Engineer: The target is an ABM domain-containing protein from Purpureocillium, possibly a single domain of it: MTLTTKRGLSVHISLFIAPENVSRFFEAFKPVYEKTLAEPECLFIEAYLASDDPGHIRLVENWDASVEFLKARSGREEFKDYFAFIETLFVKPRRIEVFNRLDGFYAARE

The starting nanobody, numbered sequentially along its chain, is: DVQLVESGGGLVQPGGSLRLSCAASESISFWDSMAWYRQGPGEQRELVAVIISGVYPKYADSVKGRFTISRDNAKNMVYLLMSNLRPEDTAVYYCNRPGDKPWGQGTQVTVSS

Backbone model:
Amino acid sequence: MTLTTKRGLSVHISLFIAPENVSRFFEAFKPVYEKTLAEPECLFIEAYLASDDPGHIRLVENWDASVEFLKARSGREEFKDYFAFIETLFVKPRRIEVFNRLDGFYAARE
Amino acid sequence: DVQLVESGGGLVQPGGSLRLSCAASESISFWDSMAWYRQGPGEQRELVAVIISGVYPKYADSVKGRFTISRDNAKNMVYLLMSNLRPEDTAVYYCNRPGDKPWGQGTQVTVSS
């Protein structure tokens, strides 16, 4: 079996926020979520709460894009205030992991 | 946990310059924010500069226009270039990721005639 990776990238983000501030995060995140969903390079975006840690948020984003595109995107003026604000909510550093998406291992029901 | 080691401090006259360095023990993600803090004698530790999400620098008002934060991801380094130093910049300087608990030993900067 030959593994190929032509489906783009998956970005997995863990945020660690005091439980009482989770709603403030999502209020700030909502417009960013909508802008991200409108970008043609964004193939998938979803947010999760950890089932046993009320302040642990997971974001998963799949992109038809390069790492260089994602780095440039994080520097866009429209995201500066969002990044500055959510940084004030973190109780410990976030984790960001980037993966190559594998061909042949994806399925989603409509 | 990442270990961070500060260096580059020293004694300097007012108006002088120093470049502080912060070496990380492990690779830090491009998107991780990195910051410099300082603590003067009898004072609380305060944020001096931060690179938010790897790209957007912000500064405390007291250092705007004089200090520059930068990073070199290939070398796992964060820098603080301090120019036009004043006696009130005297402090122990620390680098860290915002919200991270383990602090390094810091590097002493003393600005004196």
């Amino acid at each position: 079996m030959t593994l190929t990776t032509k489906r783009g990238l998956s970005v997995h983000i863990s945020l660690f926020i005091a439980p009482e501030n989770v709603s403030r995060f999502f209020e700030a995140f909502k417009p960013v979520y909508e802008k991200t969903l409108a970008e043609p390079e964004c193939l998938f975006i979803e947010a999760y709460l950890a089932s046993d840690d009320p302040g642990h948020i997971r974001l998963v984003e799949n992109w038809d894009a390069s790492v260089e595109f994602l780095k440039a995107r994080s520097g866009r003026e429209e995201f500066k205030d969002y990044f500055a604000f959510i940084e004030t909510l973190f109780v410990k550093p976030r984790r960001i992991e980037v993966f190559n998406r594998l061909d042949g291992f994806y399925a989603a029901r409509e | 946990d990442v270990q961070l080691v500060e260096s580059g401090g020293g004694l300097v006259q007012p108006g002088g310059s120093l470049r502080l360095s912060c070496a990380a023990s492990e690779s830090i993600s491009f998107w991780d924010s990195m910051a410099w803090y300082r603590q003067g004698p009898g004072e609380q530790r305060e944020l001096v500069a931060v690179i938010i999400s790897g790209v957007y620098p912000k500064y405390a008002d007291s250092v705007k226009g004089r200090f520059t934060i930068s990073r070199d991801n290939a070398k796992n380094m964060v820098y603080l270039l301090m120019s036009n130093l004043r006696p009130e910049d005297t402090a122990v300087y620390y680098c860290n990721r915002p919200g991270d608990k383990p602090w390094g030993q810091g590097t002493q900067v003393t600005v004196s005639s």

Analyst: All structures and binding effects here are computed predictions, not measurements.

Engineer: Would D100->V in the binder's CDR3 help or hurt the interaction?

Analyst: Hurt, the prediction says. D100 rests against the target's loop residue P93, and with valine the complex has no reliable placement. A hydrophobic side chain might seem a natural partner for proline, so that contact doesn't explain the loss.

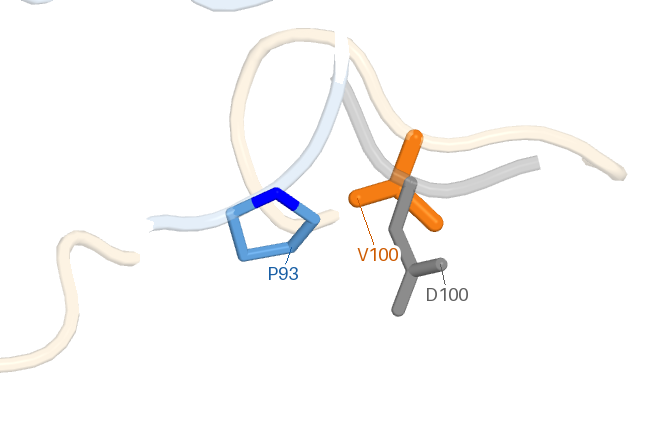
D100->V beside target P93, with the old side chain gray, the new one orange and target residues blue. These views use one predicted model apiece and draw its polar contacts as dashes; a bond that most other predictions lack is treated as absent in the text.

Engineer: With F30->S/I52->T, is binding tightened or loosened?

Analyst: Loosened, by the look of the model. F30 in CDR1 lies against the target's K71, and I52 in CDR2 against its helical F83 and A84. The variant finds no convincing fit. Both replacements are smaller and more polar, so they probably give up hydrophobic contact, though their effects can't be separated.

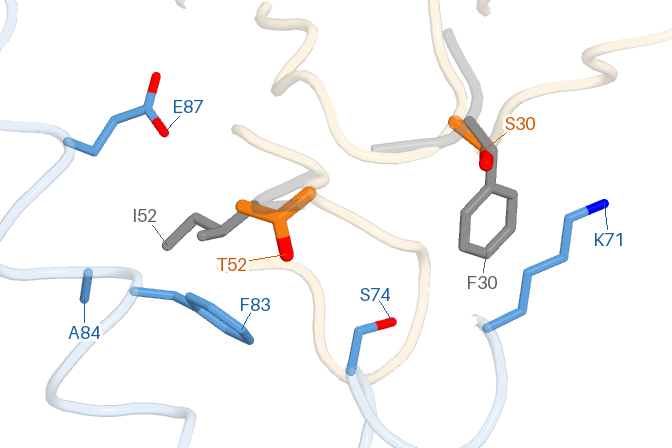
F30->S/I52->T laid onto the earlier pose, with target K71, S74, F83, A84 and E87.

Engineer: Should S33->L/D100->E go into the affinity-maturation round?

Analyst: No; it is predicted to undermine binding badly, leaving the pose uncertain. S33 in CDR1 hydrogen-bonds to the target's E87, which a leucine side chain cannot do. Glutamate also lengthens the side chain beside the target's P93, and either change could matter.

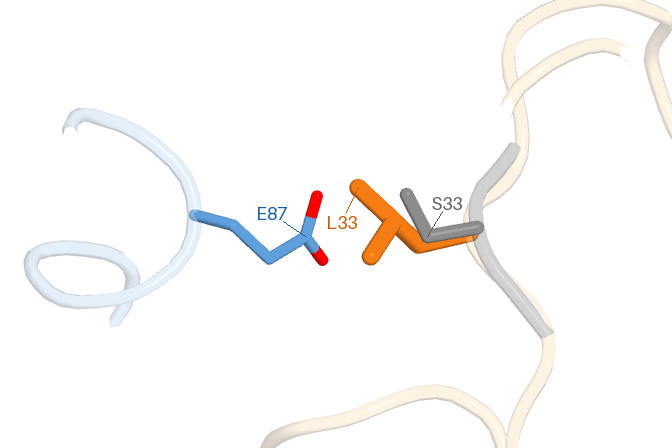
S33->L laid onto the earlier pose, with target E87.

Engineer: What does S33->V/D100->E do to binding?

Analyst: It weakens predicted binding sharply, again with no settled pose. Valine is smaller than leucine but equally unable to bond to the target's E87. That suggests the serine hydroxyl matters, although D100->E is in both designs and could account for both losses.

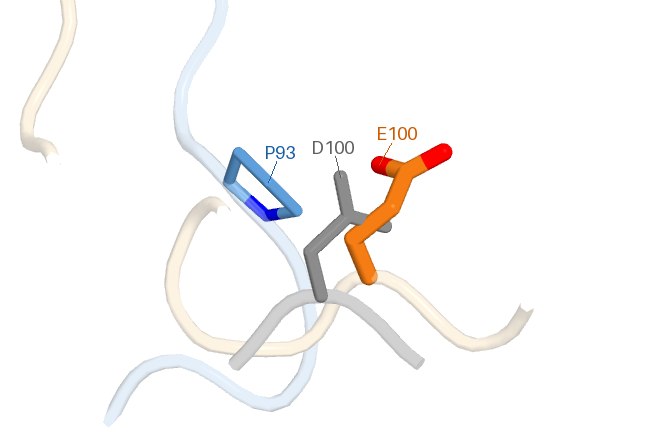
D100->E beside target P93.

Engineer: True or false: F30->I/S33->N would cost the binder some of its binding.

Analyst: True, modelled binding is lost, and the placement becomes doubtful. Isoleucine removes the ring that meets the target's K71. Asparagine can donate a hydrogen bond, but may have the wrong reach for the target's E87. Neither replacement can be singled out.

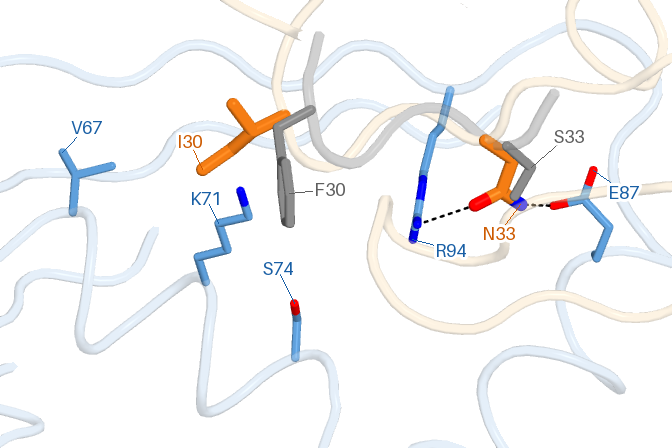
F30->I/S33->N with target V67, K71, S74, E87 and R94.

Engineer: Is the F30->D variant worse at binding than the current lead, the starting design?

Analyst: Yes, it is predicted to be far worse, with no dependable pose. An acid near the target's K71 might look like a salt bridge in waiting. But lysine also has a long hydrocarbon stem, and the result suggests that covering it with a ring is worth more than matching its charge.

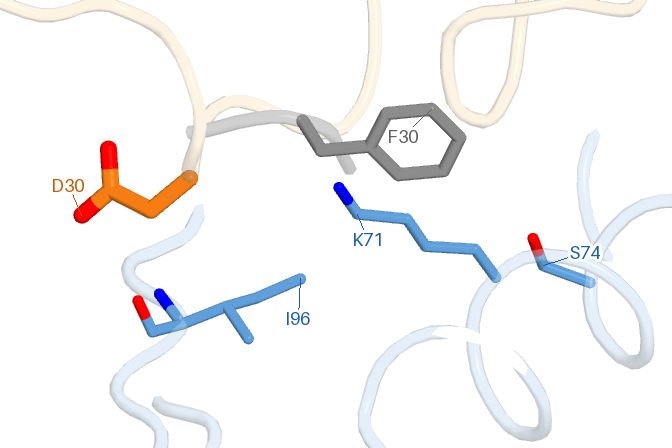
F30->D laid onto the earlier pose, with target K71, S74 and I96.

Engineer: Would S29->N/D100->V help or hurt?

Analyst: Neither, really, in the prediction, so the lead stays. S29 in CDR1 only grazes the target's strand residue I96, whereas asparagine hydrogen-bonds to its backbone. V100 sits against the target's P93, while the binder's R97 loses contact with that proline. Since D100->V alone is unfavorable, the new bond may be offsetting it.

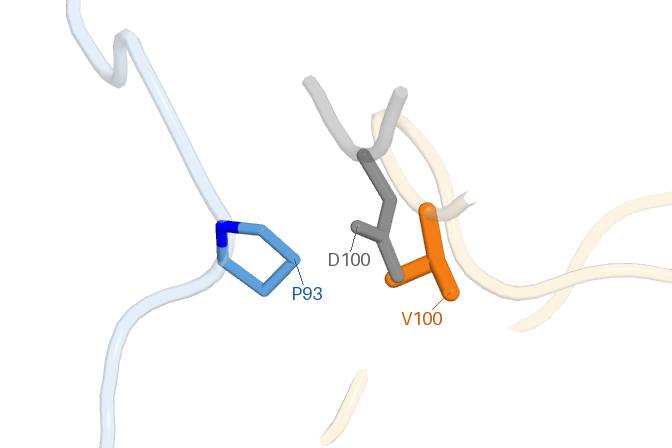
D100->V next to target P93.

Engineer: With W31->Y, is binding tightened or loosened?

Analyst: Loosened, going by the prediction. W31 in CDR1 nestles among the target's helical L70 and K71 and strand residues I96 and V98. It also hydrogen-bonds to the target's S74 and makes a backbone hydrogen bond with R94. Tyrosine yields no clear pose, probably because its smaller ring cannot reproduce the indole's shape and bonding.

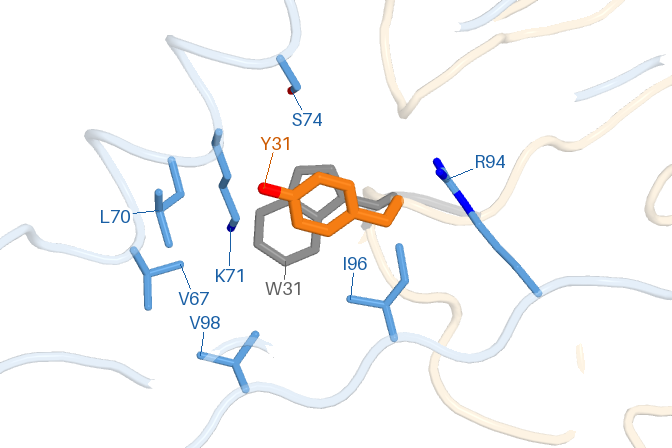
W31->Y laid onto the earlier pose, with target V67, L70, K71, S74, R94, I96 and V98.

Engineer: Should G99->S go into the affinity-maturation round?

Analyst: Yes; it seems to boost predicted binding, and this design becomes the current lead. G99 in CDR3 merely brushes the target's V91, K92 and P93. Serine settles against V91 and K92 and hydrogen-bonds to the backbone of the target's F90. A small polar side chain plausibly suits a loop with an available backbone partner.

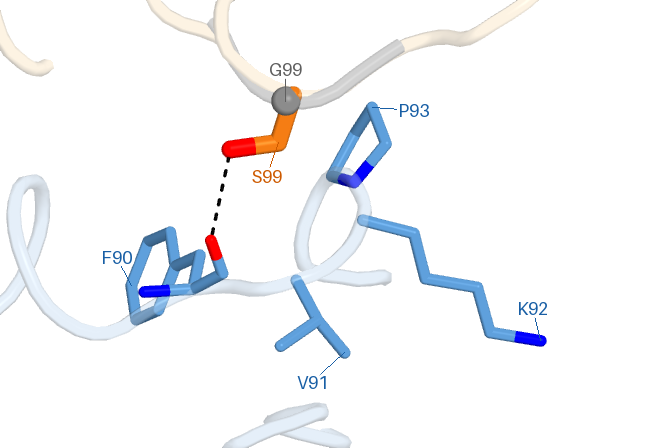
G99->S with target F90, V91, K92 and P93.

Engineer: What does D100->I do to binding on that lead?

Analyst: It greatly weakens computed binding. The aspartate lies against the target's P93, and isoleucine leaves the docking unresolved. Together with valine, this suggests that branched hydrophobic residues suit the position poorly, perhaps by altering the shape of CDR3 or removing a useful charge.

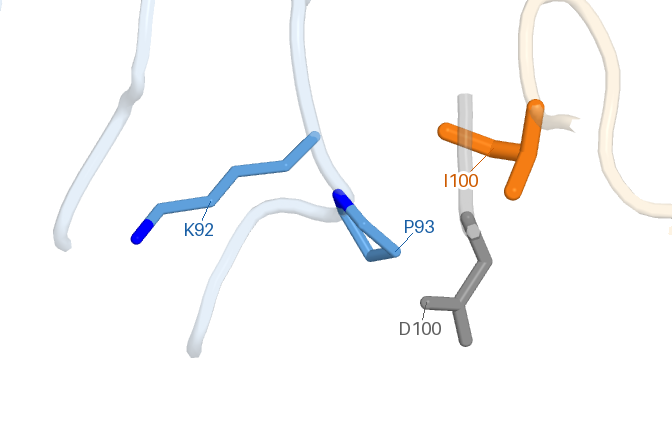
D100->I with target K92 and P93.

Engineer: True or false: Y56->F would cost the binder some of its binding.

Analyst: False; it is predicted to gain binding, and becomes the current lead. In the preceding lead, Y56 in CDR2 hydrogen-bonds to the backbone of the target's S74 and R76 and lies against G75, K80 and F83. Phenylalanine drops the bonds but keeps that packing. The ring seems to be what counts, and the hydroxyl's bonds may not repay the cost of taking it out of water.

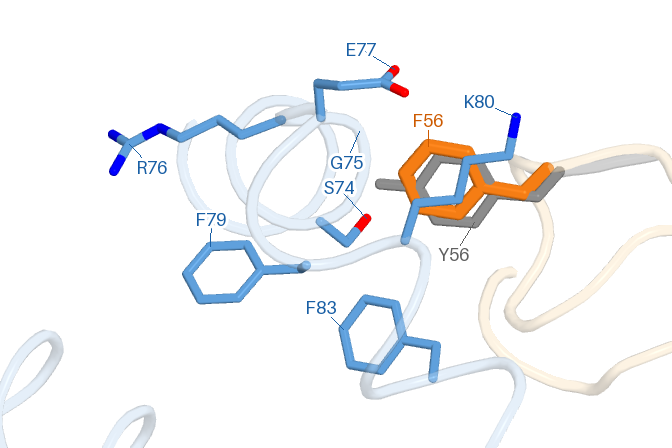
Y56->F with target S74, G75, R76, E77, F79, K80 and F83.

Engineer: Is the D32->E/S53->E variant worse at binding than the current lead?

Analyst: Yes, far worse in the model, which cannot place it with confidence. D32 in CDR1 hardly reaches the target's R94, while S53 in CDR2 hydrogen-bonds to that arginine and touches the target's F83. Glutamates could in principle pair with R94, but may be too long here. Their separate effects are unknown.

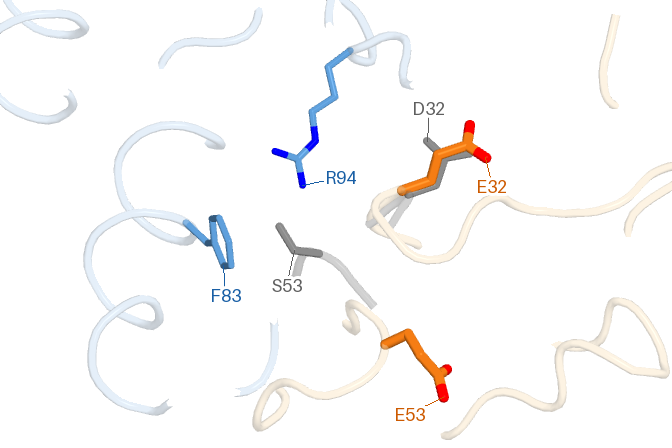
D32->E/S53->E laid onto the earlier pose, with target F83 and R94.

Engineer: Would R97->L/D100->I help or hurt?

Analyst: Hurt, and heavily, by the prediction. Both original CDR3 residues lean on the target's P93, and swapping their charges for hydrophobic groups leaves no stable arrangement. D100->I alone already causes a large loss, so this says little about leucine at 97.

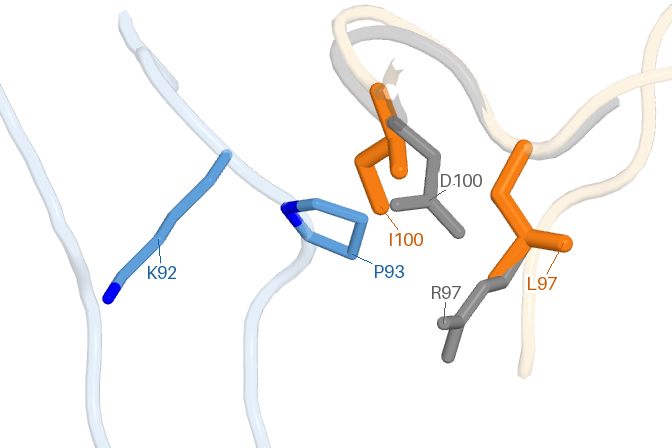
R97->L/D100->I laid onto the earlier pose, with target K92 and P93.

Engineer: With F30->I/S53->F, is binding tightened or loosened?

Analyst: Much loosened, by the look of the prediction. I30 still meets the target's K71, and F53 spreads across its F83, I86, F90 and R94, but serine's hydrogen bond to R94 is gone. Wider contact need not mean a better fit. The lost bond, crowding or the missing ring at 30 could each contribute.

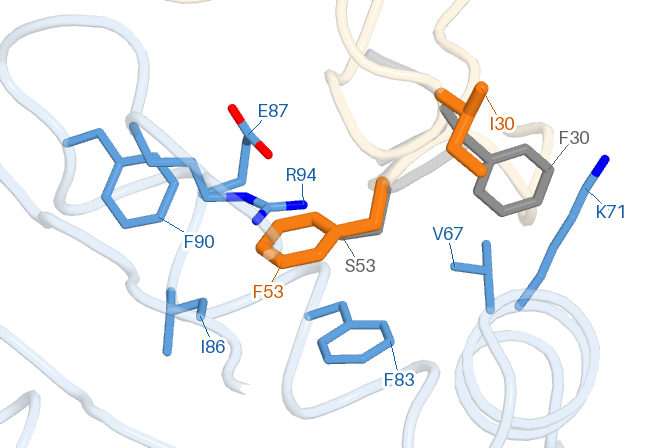
F30->I/S53->F with target V67, K71, F83, I86, E87, F90 and R94.

Engineer: Should W31->Y go into the affinity-maturation round, now on the lead carrying S99 and F56?

Analyst: No; it is expected to undermine binding severely, and again the pose is unclear. The gains elsewhere apparently cannot make up for tryptophan's fit against the target's L70, K71, I96 and V98 and its bond to S74.

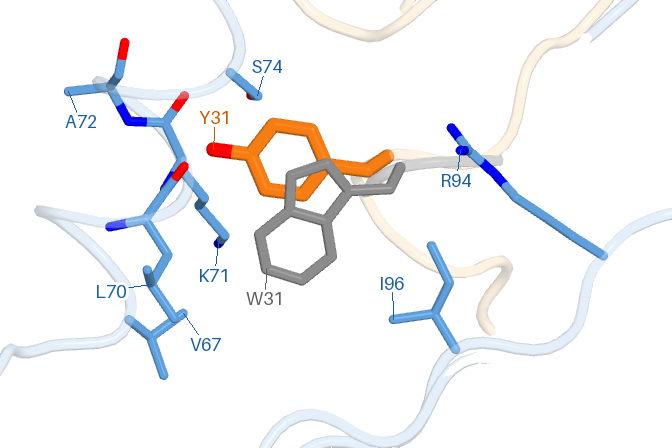
W31->Y laid onto the earlier pose, with target V67, L70, K71, A72, S74, R94 and I96.

Engineer: What does M34->L/V55->A do to binding?

Analyst: It strengthens predicted binding, making this the current lead. Position 34 in CDR1 has no consistent target contact as either residue. V55 in CDR2 presses on the target's G75, whereas alanine only skims S74 and G75, and the binder's S99 gains packing against the target's F90. The binder may be seating itself slightly differently, but neither replacement can take the credit alone.

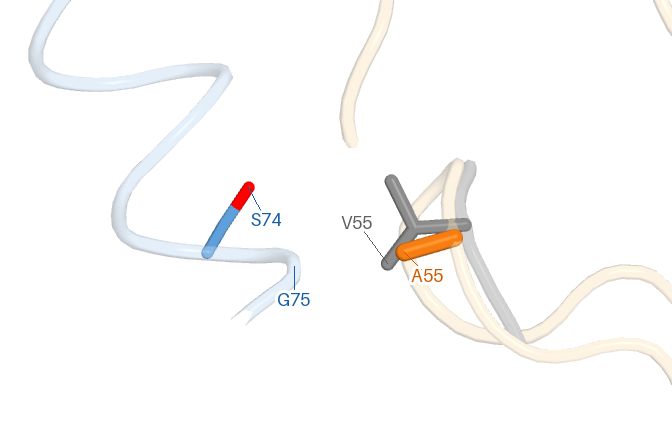
V55->A with target S74 and G75.

Engineer: True or false: S53->L/R97->W would cost the binder some of its binding.

Analyst: True, much of the predicted binding is lost, along with any trustworthy pose. Leucine cannot keep serine's bond to the target's R94, and tryptophan puts a rigid ring where flexible arginine meets the target's P93. Every larger residue tried at 53 accompanies a large loss, though always with a second replacement.

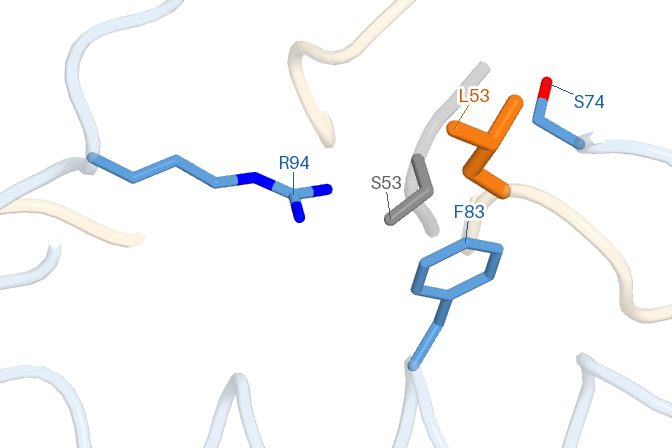
S53->L laid onto the earlier pose, with target S74, F83 and R94.

Engineer: Which design comes out best overall?

Analyst: The one carrying M34->L/V55->A/Y56->F/G99->S. Its interface is confidently modelled, and it is predicted to bind far better than the start.

Its sequence is: DVQLVESGGGLVQPGGSLRLSCAASESISFWDSLAWYRQGPGEQRELVAVIISGAFPKYADSVKGRFTISRDNAKNMVYLLMSNLRPEDTAVYYCNRPSDKPWGQGTQVTVSS

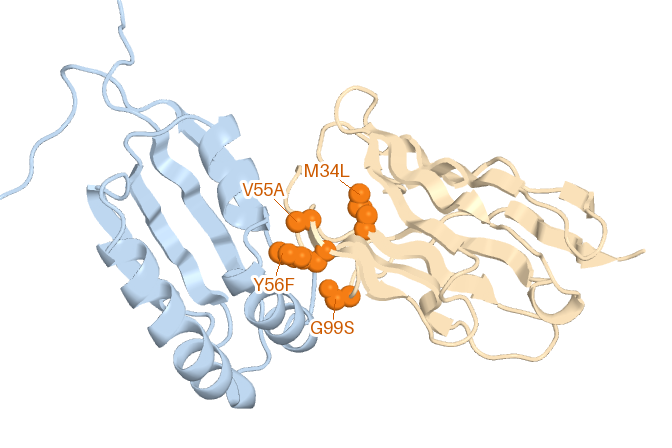
The whole final complex, with the target pale blue, the binder pale orange and side chains that differ from the start as orange spheres.

Engineer: So what does this target want from a binder?

Analyst: The predictions favor tryptophan at binder position 31, between the target's L70 and K71 and its I96 and V98, with phenylalanine at 30 covering K71. They favor another phenylalanine at 56, against the target's G75, R76, K80 and F83. Along the target's loop from F90 to P93, they favor serine at 99 and aspartate at 100.

On evidence from paired replacements only, they favor keeping small hydrogen-bonding serines at 33 and 53 for the target's E87 and R94, isoleucine at 52 for F83 and A84, and arginine at 97 for P93. Leucine at 34 and alanine at 55 are supported as a pair.

The predictions argue against tyrosine at 31, an acid at 30, branched hydrophobic residues at 100 and, less certainly, anything bulkier than serine at 33 or 53.